Target, the Poxa3b laccase small subunit from Marasmiineae (possibly one domain of it): MLFRSLFSLACISAALANPLHSRQTENTNDQINQIVDSLDMAIHVSIPNIITLQANHNASDDTIGPEIADLVTAFNSTANDLNDTPISAGSNTTRPRNDDIVVTFTTALSLTTTGISGLTDDMVPGLTGMFAPLDEAIAASIAALNRTLPGSGTLTHIMMLDARQFLADEGMTESLAALGF
Starting binder, a 92-residue minibinder: MDDLVDLFIKKLEKIFEFYPDKEIMKKYLKESEKALKKAKDAPSEEIEDIAKSFLDVLEKLAKDGSPEEKFIARHAKNVIVAFIALMLELKQ

Computed backbone of the complex, before any changes:
């Protein structure tokens, strides 16, 4: 069985020769995509609730506060879960691709910032205090995605070019900085 | 290029699923799909003009619509502008 002996020698040589290259040989995009999908699902609960509250003239500290707190939790959980995920080798051909993940993440972020853009201090006197921890959580998620999916920041930045105006209006300076604005 | 257009169309479709007046939103989806497919094959200098009338409609809706219409229009505009910006970058 000569082939078994040859394969054994090749495996030993590869292990010794490639310690630096093995650091990022794993494609963890399935894990990253699952985390980003969970964020997107949470946003698709909270943001429609916020819009309905506005449309029905029911927006207040007591009604909006819990929805913003849920968003803060979702973004913080996303940052923590991404930071616990091995840095992905990525893929441009095997789904979920790098761009699939980034488009889902940035459309979810755009949904968040546009969904809260109609809220005012007149409606929600505590609004500014609610946005501060949300800004920190969003910025943490952006940084965690940039770390865990290297090179993703370019598409993230491009996709937020129009939505940045809402982040600026909302005082989301940590999030703007994390996007490279 | 075809795959990128499809990705952005799917994201626009997901936005419009939330809107209760689906006839109006299906019209906007059709017009955006037409504009994106045309822009895919257009020279760089023509891309923004191809989408301009639809973007102008979204801009007015984002300012003057109901809370639901403002939200959907603002987000759809963000996605279309992101597509246009990416297409301009790739055609360089």
């Amino acid at each position: 069985m000569l082939f078994r002996s040859l394969f054994s020698l090749a495996c030993i040589s590869a292990a010794l020769a490639n310690p630096l290259h093995s650091r990022q040989t794993e494609n963890t995009n399935d894990q990253i995509n699952q985390i980003v999908d969970s964020l997107d699902m949470a946003i698709h609960v909270s943001i429609p609730n916020i819009i309905t509250l506005q449309a029905n003239h029911n927006a207040s500290d007591d009604t909006i506060g819990p929805e913003i707190a849920d968003l803060v939790t979702a973004f913080n959980s996303t940052a923590n879960d991404l930071n616990d995920t091995p840095i992905s080798a990525g893929s441009n051909t095997t789904r979920p691709r790098n761009d699939d993940i980034v488009v889902t993440f940035t459309t979810a972020l755009s949904l968040t910032t546009t969904g809260i853009s109609g809220l005012t201090d007149d409606m929600v006197p505590g609004l500014t205090g609610m946005f501060a921890p949300l800004d920190e959580a969003i910025a943490a998620s952006i940084a965690a995605l940039n770390r865990t999916l290297p090179g993703s920041g370019t598409l993230t930045h491009i996709m937020m070019l129009d939505a940045r105006q809402f982040l600026a209006d909302e005082g989301m300076t940590e999030s703007l900085a994390a996007l490279g604005f | 290029m075809d795959d990128l257009v499809d990705l952005f169309i799917k994201k626009l479709e997901k936005i419009f699923e939330f809107y209760p007046d689906k006839e109006i939103m299906k019209k906007y989806l059709k017009e955006s799909e037409k504009a994106l497919k045309k822009a895919k094959d257009a020279p760089s200098e023509e891309i923004e003009d191809i989408a301009k009338s639809f973007l102008d409609v979204l801009e007015k809706l984002a300012k003057d619509g109901s809370p639901e219409e403002k939200f959907i229009a603002r987000h759809a505009k963000n996605v279309i502008v992101a597509f246009i910006a990416l297409m301009l970058e790739l055609k360089q």

Where does the binder sit? It lays its first and fourth helices, with the loop after the first, against a mostly helical face of the target. That face is largely greasy: Ile43, Ile47, Pro48 and Ile51 on one side, Val103, Leu111 and Thr114 in the middle, Leu155, Ile158, Met159 and Leu161 on the other. Charge lies at its edges, in the target's Arg95, Asp99, Asp100 and Asp162. At the start, binder Phe71 reaches deepest into the greasy part, while binder Asp3 and Lys77 form salt bridges at the rim.

How are the designs compared? Each structure is computed, and each change in binding is read from how well a model predicts the interface to form; nothing here is measured.

If you have time, could you check for me whether Leu7Ile/Phe18Ser gives the target a stronger partner than the working design? No, a much weaker one is predicted. In the working design, Leu7 on the first helix rests on target Val103, and Phe18 in the following loop covers target His44 and Pro48. With both changed, the model no longer places the binder with confidence, so no new contacts can be read. Losing the large aromatic Phe18 probably hurts, but the pair can't be separated.

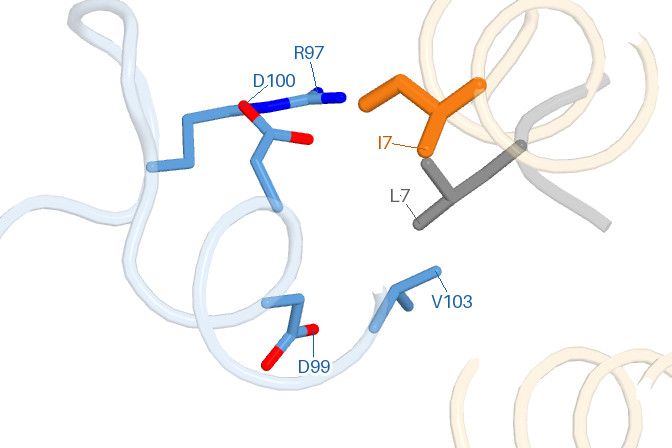
Close-up of Leu7Ile near target Arg97, Asp99, Asp100 and Val103, with the old side chain gray, the new one orange and the target blue. In every panel, a dashed line is a polar contact in that particular model; some don't hold up in repeat predictions, and the text doesn't count them.

Could you give me your best estimate of whether Leu7Ala/Lys11Ile strengthens, weakens or preserves binding to the target? It weakens it greatly, by this estimate. Leu7 sits on target Val103; Lys11, one turn along the same helix, lies over target Val103, Thr104 and Thr107 and hydrogen-bonds to Thr104. The variant has no reliable pose. Alanine is smaller and isoleucine can't replace lysine's hydrogen bond, so either mutation may contribute.

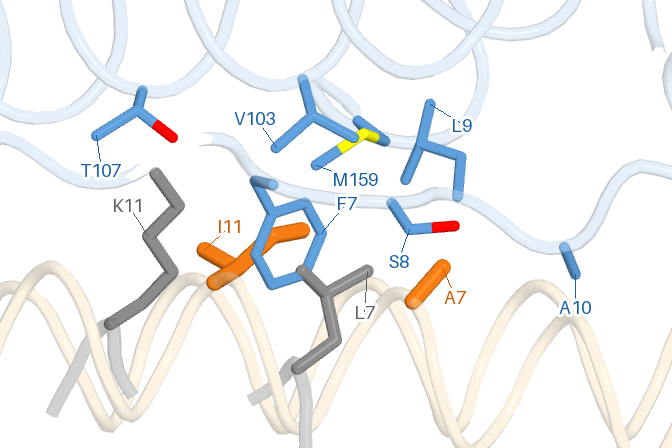
Close-up of Lys11Ile and Leu7Ala, with target Phe7, Ser8, Leu9, Ala10, Val103, Thr107 and Met159.

How should the Leu7Gln/Ala85Trp variant be ranked against the working design in binding the target? Far below it, the prediction says. Leu7 gives up a greasy side chain for a polar one beside target Val103. Ala85, on the fourth helix, only grazes target Ile158 and Leu161, and tryptophan is far bulkier. The binding pose is again lost from the model. Polarity at one site and bulk at the other are both plausible causes.

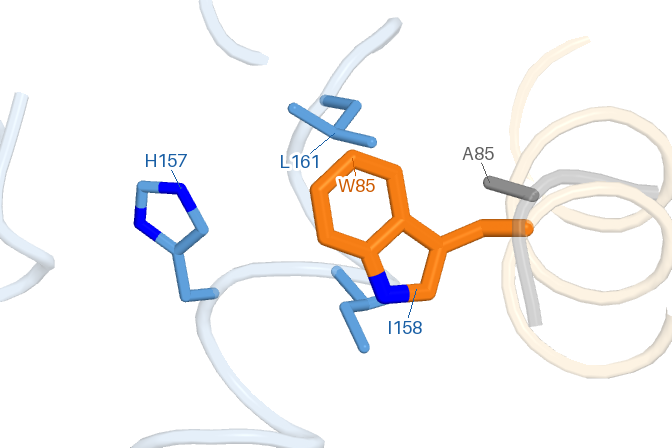
Close-up of Ala85Trp, laid onto the earlier design's pose, with target His157, Ile158 and Leu161.

Is complex formation with the target favoured or disfavoured by Leu7Phe/Ala85Ile? Strongly disfavoured, in the model's view. Leu7 stays greasy but becomes larger and aromatic, while Ala85 again gains bulk where it had only a light touch on target Ile158 and Leu161. No trustworthy arrangement emerges. Size is the likely difficulty, though at which of the two positions remains open.

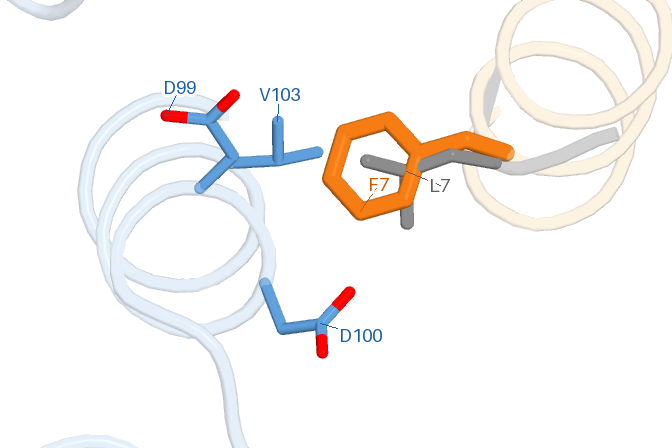
Close-up of Leu7Phe, laid onto the earlier design's pose, with target Asp99, Asp100 and Val103.

Is the effect of Glu68Leu/Ala85Ser on affinity positive, negative, or null? Negative, as predicted. Glu68, on the fourth helix, rests against target Ile51, and its leucine replacement makes only slight contact there. Ser85 does settle on target Ile158. Elsewhere, Lys11 leaves target Val103, Pro67 leaves target Ala55, and Arg74 drops its hydrogen bond to target Ser117. These scattered losses fit the weaker result, but they don't show which mutation causes it.

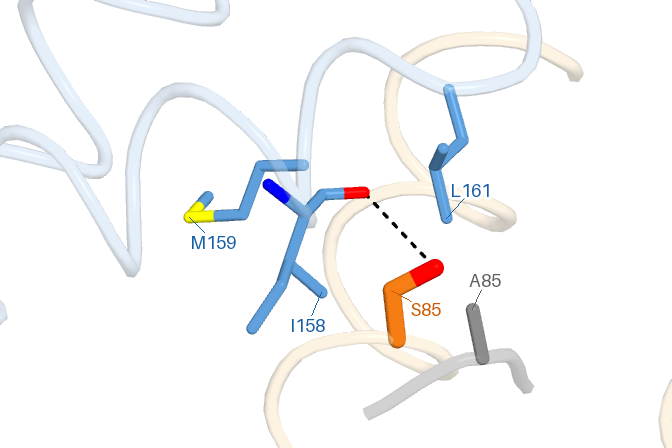
Close-up of Ala85Ser with target Ile158, Met159 and Leu161.

What's the binding verdict on Asp3Val/Lys77Glu? Indifferent: no real change is expected. Asp3 has salt bridges to target Arg95 and Arg97, and Lys77 has one to target Asp162; both replacements lose steady contact. The binder shifts, however. Leu7 now reaches target Leu155 and Met159, and Lys10 pairs with target Asp100. The new contacts may offset the lost charge pairs. The working design stays as it was.

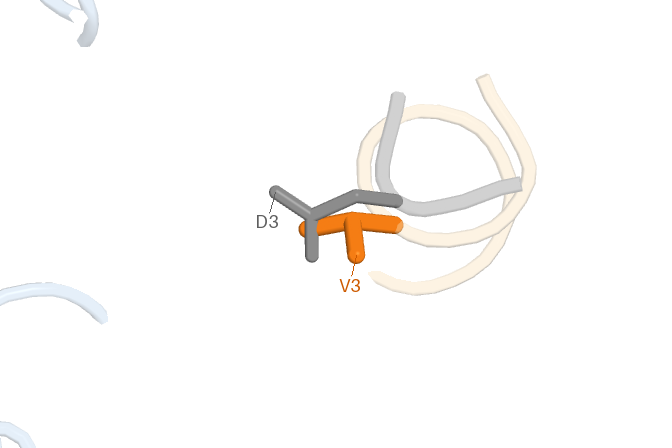
Close-up of Asp3Val, with the old binder laid onto the new pose and no target residue near enough to be drawn.

If you have time, could you check for me whether Lys14Leu/Leu88Lys gives the target a stronger partner than the working design? Yes, a much stronger partner is predicted. Lys14, on the first helix, has a salt bridge to target Asp40 and lies on His44; Leu14 instead covers target Val103 and Thr107. Residue 88, near the end of the fourth helix, has no steady target contact before or after. The binder also shifts: Leu7 gains target Asp99, Leu155 and Met159, while Asp3 loses its salt bridges. A greasy residue suits the new surroundings, but the shift and the paired mutation prevent giving Leu14 sole credit. Both mutations are carried forward.

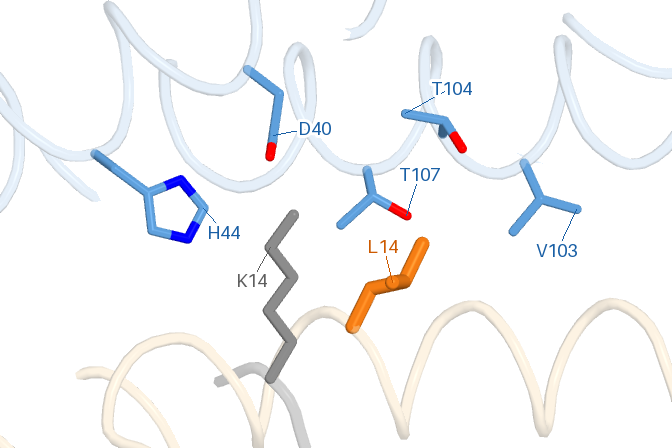
Close-up of Lys14Leu with target Asp40, His44, Val103, Thr104 and Thr107.

Could you give me your best estimate of whether Phe71Ser/Asn78Ile strengthens, weakens or preserves binding to the target? It weakens it greatly, by this estimate. Phe71, on the fourth helix, packs against target Ile47, Ile51, Leu111, Thr114 and Gly115. Ser71 retains only a faint touch on Ile51. Ile78 keeps Asn78's contacts with target Asp162 and Phe166 and adds Thr114. The collapse of the Phe71 contacts is the likelier cause, since a small polar side chain can't fill that greasy space.

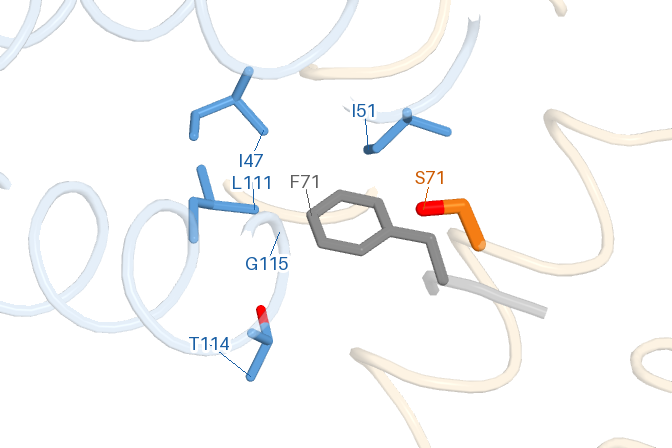
Close-up of Phe71Ser with target Ile47, Ile51, Leu111, Thr114 and Gly115.

How should the Lys10Ile/Phe71Tyr variant be ranked against the working design in binding the target? Below it, according to the model. Ile10 keeps Lys10's contact with target Val103 but has no charge. Tyr71 stays on target Ile51, Thr114 and Gly115 and gains a hydrogen bond to Gln54, yet leaves Ile47 and Leu111. The added hydroxyl perhaps suits this greasy spot poorly, though the loss of charge at position 10 could matter too.

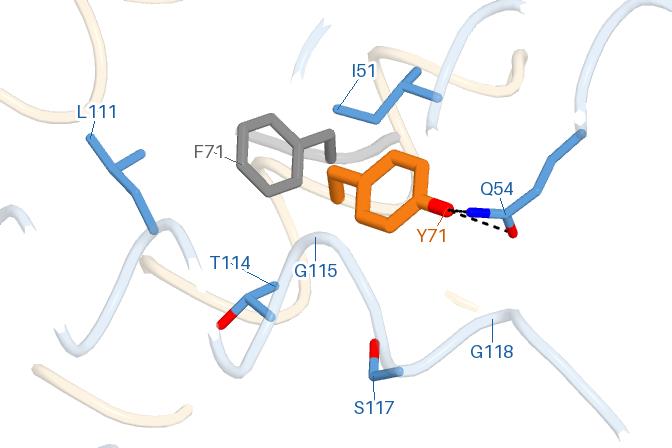
Close-up of Phe71Tyr with target Ile51, Gln54, Leu111, Thr114, Gly115, Ser117 and Gly118.

Is complex formation with the target favoured or disfavoured by Ala85Ile/Leu90Ala? Disfavoured, by prediction. Neither position, both late in the fourth helix, has steady contact with the target before or after. The one recorded gain is Leu86 reaching target Leu161. The contacts therefore don't explain the decline.

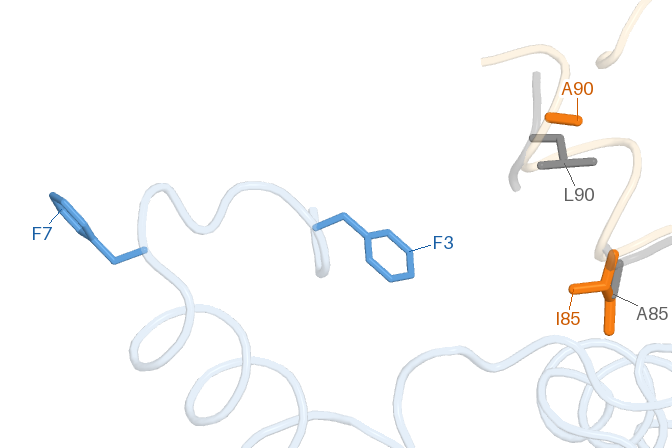
Close-up of Ala85Ile and Leu90Ala with target Phe3 and Phe7.

Is the effect of Phe8Asn/Phe18Trp on affinity positive, negative, or null? Negative, the model suggests. Phe8, on the first helix, lies on target Ile158 and Met159; Asn8 keeps only Met159. Trp18 holds target His44, Pro48 and Leu111 and trades Ile47 for Ile51, while Phe71 also leaves Ile47. The backbone of Leu14 gains a hydrogen bond to target His44. Polar asparagine on a greasy patch is a reasonable suspect, but Trp18 isn't cleared.

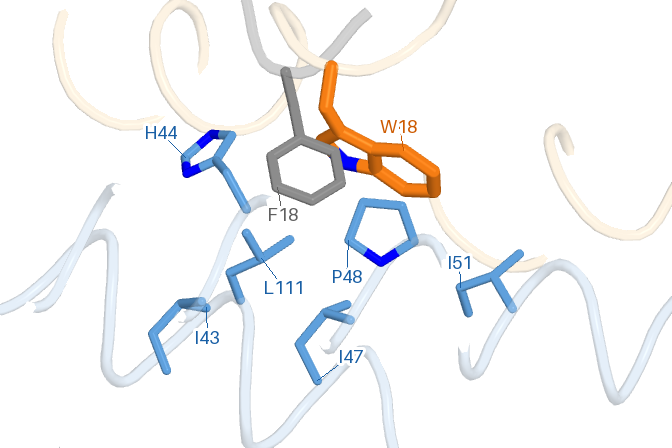
Close-up of Phe18Trp with target Ile43, His44, Ile47, Pro48, Ile51 and Leu111.

What's the binding verdict on Ile15Val/Glu89Pro? Unfavorable: weaker binding is predicted. Ile15, on the first helix, lightly touches target Thr107 and Leu111, and the slightly smaller valine keeps only the touch on Thr107. Residue 89 has no steady target contact either way. Proline tends to disrupt helices, so Glu89Pro may do its harm within the binder, though the contacts can't confirm this.

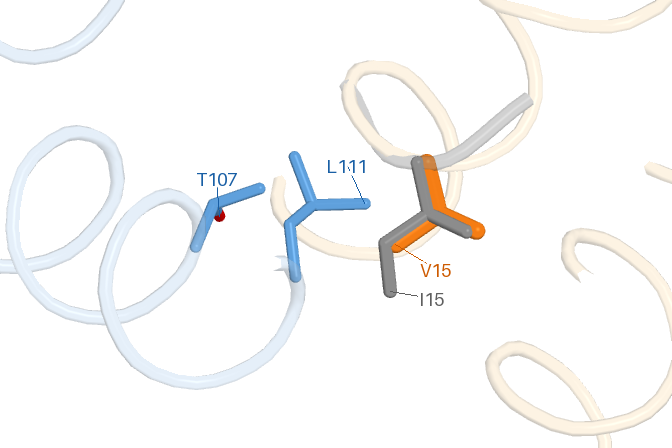
Close-up of Ile15Val with target Thr107 and Leu111.

If you have time, could you check for me whether Lys11Tyr/His75Phe gives the target a stronger partner than the working design? No, a roughly equivalent one is predicted. Lys11 now contacts target Thr107 and Met159, hydrogen-bonds to Ser110 and the backbone of Met159, and pairs with Asp162. Tyr11 keeps all but the salt bridge and adds packing on Ser110. Phe75 gives up His75's hydrogen bond to target Asp162 and its contact with Thr114, but gains Thr107. The pose shifts, and Leu7 leaves Leu155 and Met159. Gains and losses seem to balance, and the working design stays.

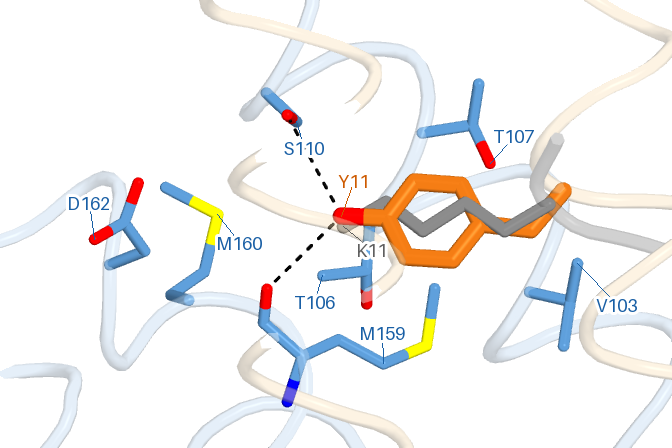
Close-up of Lys11Tyr with target Val103, Thr106, Thr107, Ser110, Met159, Met160 and Asp162.

Could you give me your best estimate of whether Phe8Met/Leu90Asn strengthens, weakens or preserves binding to the target? It about preserves it, by this estimate. Met8 stays on target Met159 but leaves Ile158, and position 90 remains without steady contact. Arg74 gains a hydrogen bond to the backbone of target Thr114, while Asn78 leaves Asp162. Methionine is still greasy, which may be why the swap is tolerated. The working design is unchanged.

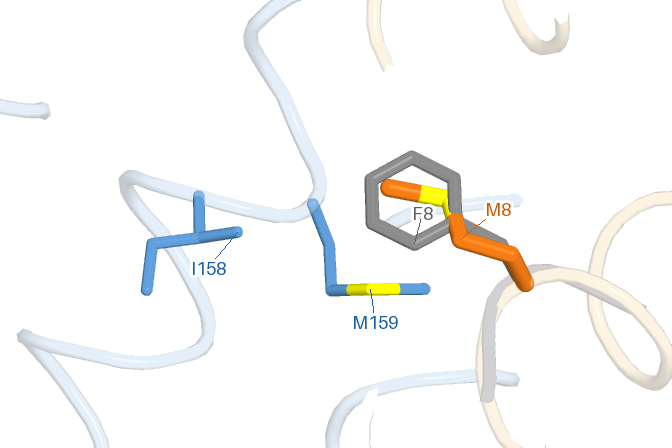
Close-up of Phe8Met with target Ile158 and Met159.

How should the Ile15Val/His75Val variant be ranked against the working design in binding the target? Above it, by prediction. Val15 again keeps just a light touch on target Thr107. His75, on the fourth helix, loses its contact with target Ser110 and its hydrogen bond to Asp162, but Val75 stays on Leu111 and Thr114. Around it, Arg74 packs on Thr114 and hydrogen-bonds to its backbone, and Asn78 hydrogen-bonds to Thr114 while leaving Asp162 and Phe166. A small greasy residue probably suits Leu111, but the two mutations are not separated. Both are carried forward.

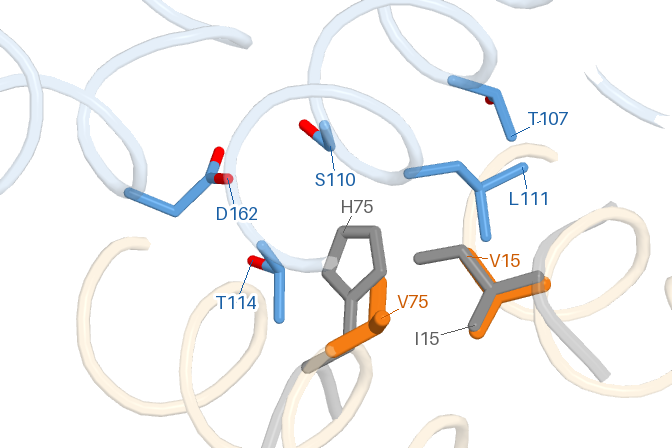
Close-up of His75Val and Ile15Val with target Thr107, Ser110, Leu111, Thr114 and Asp162.

Is complex formation with the target favoured or disfavoured by Leu14Val/Asn78Gln? Neither; formation is predicted to be about unaffected. Val14 keeps Leu14's contact with target Thr107. Gln78 loses the hydrogen bond to target Thr114 and merely brushes Asp162, and Arg74 loses its hydrogen bond to the Thr114 backbone. Those polar contacts appear dispensable here, at least in this combination. The working design stays.

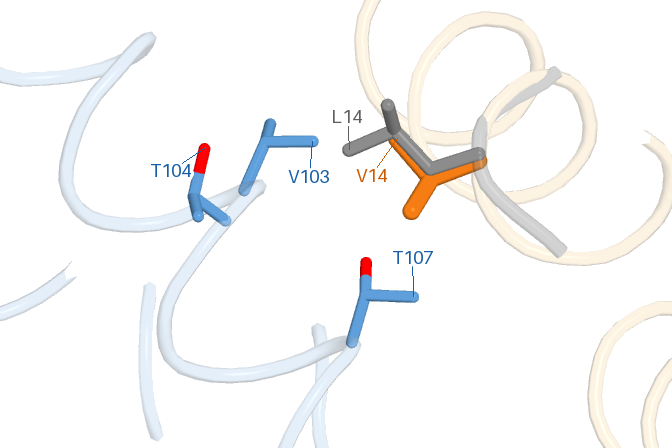
Close-up of Leu14Val with target Val103, Thr104 and Thr107.

Is the effect of Leu14Lys/Arg74Lys on affinity positive, negative, or null? About null, as modelled. Lys14 lies along target Val103, Thr104 and Thr107, where lysine's long carbon chain can still pack. Lys74 stays on target Thr114 but loses Arg74's hydrogen bonds to the Thr114 backbone and to Ser117. Asn78 swaps its Thr114 hydrogen bond for contact with Phe166. Since lysine is tolerated at position 14 in this pose, the earlier large gain can't be put down to leucine alone.

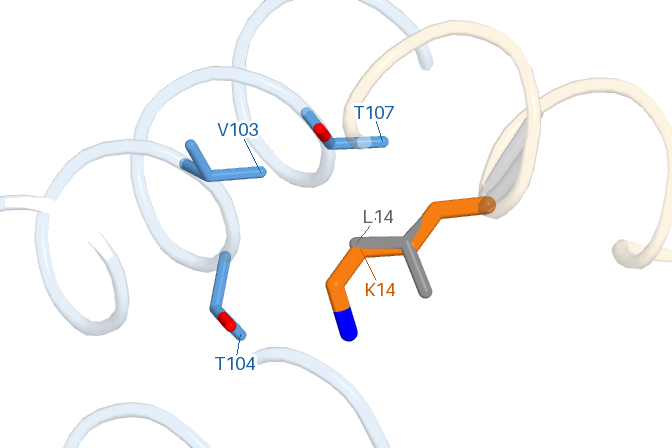
Close-up of Leu14Lys with target Val103, Thr104 and Thr107.

Which design ends up best? The one carrying Lys14Leu, Leu88Lys, Ile15Val and His75Val, predicted to bind far better than the start: MDDLVDLFIKKLELVFEFYPDKEIMKKYLKESEKALKKAKDAPSEEIEDIAKSFLDVLEKLAKDGSPEEKFIARVAKNVIVAFIALMKELKQ

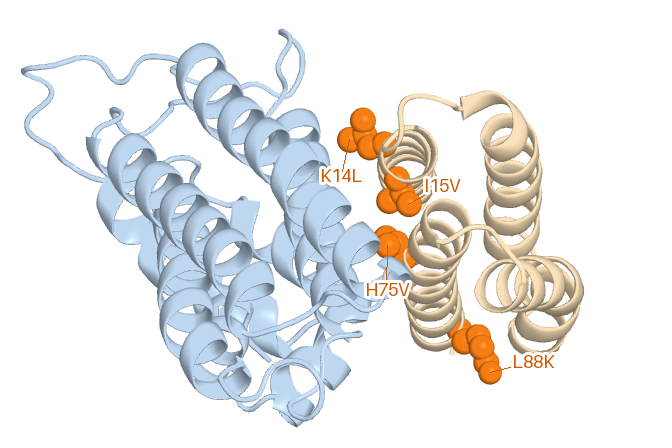
The whole final complex, with the target pale blue, the binder pale orange and the side chains that differ from the start as orange spheres.

What does this target want from a binder? The predictions favor a greasy core with charge at its edge. Phe71 is the clearest anchor, filling the space among target Ile47, Ile51, Leu111 and Thr114; serine and tyrosine there both came with weaker predictions, each alongside another mutation. Phe18 covers target Ile43, His44, Ile47 and Pro48, and neither serine nor tryptophan improved a design. Leu7 sits among target Val103, Leu155 and Met159, and all four replacements coincided with a lost pose, though never alone. Position 8 wants a greasy side chain: methionine held level, while asparagine came with a loss.

Position 75 accepts phenylalanine and does well with valine, so histidine's hydrogen bond seems unnecessary. Position 14 takes leucine, valine or lysine once the binder has shifted. At the edge, Lys10 and Lys11 suit target Asp100 and Asp162, although tyrosine at 11 was tolerated. It seems wise to avoid small or polar replacements in the greasy core, bulk at position 85 and proline late in the fourth helix, but each of these warnings rests on paired mutations and would need single changes to settle.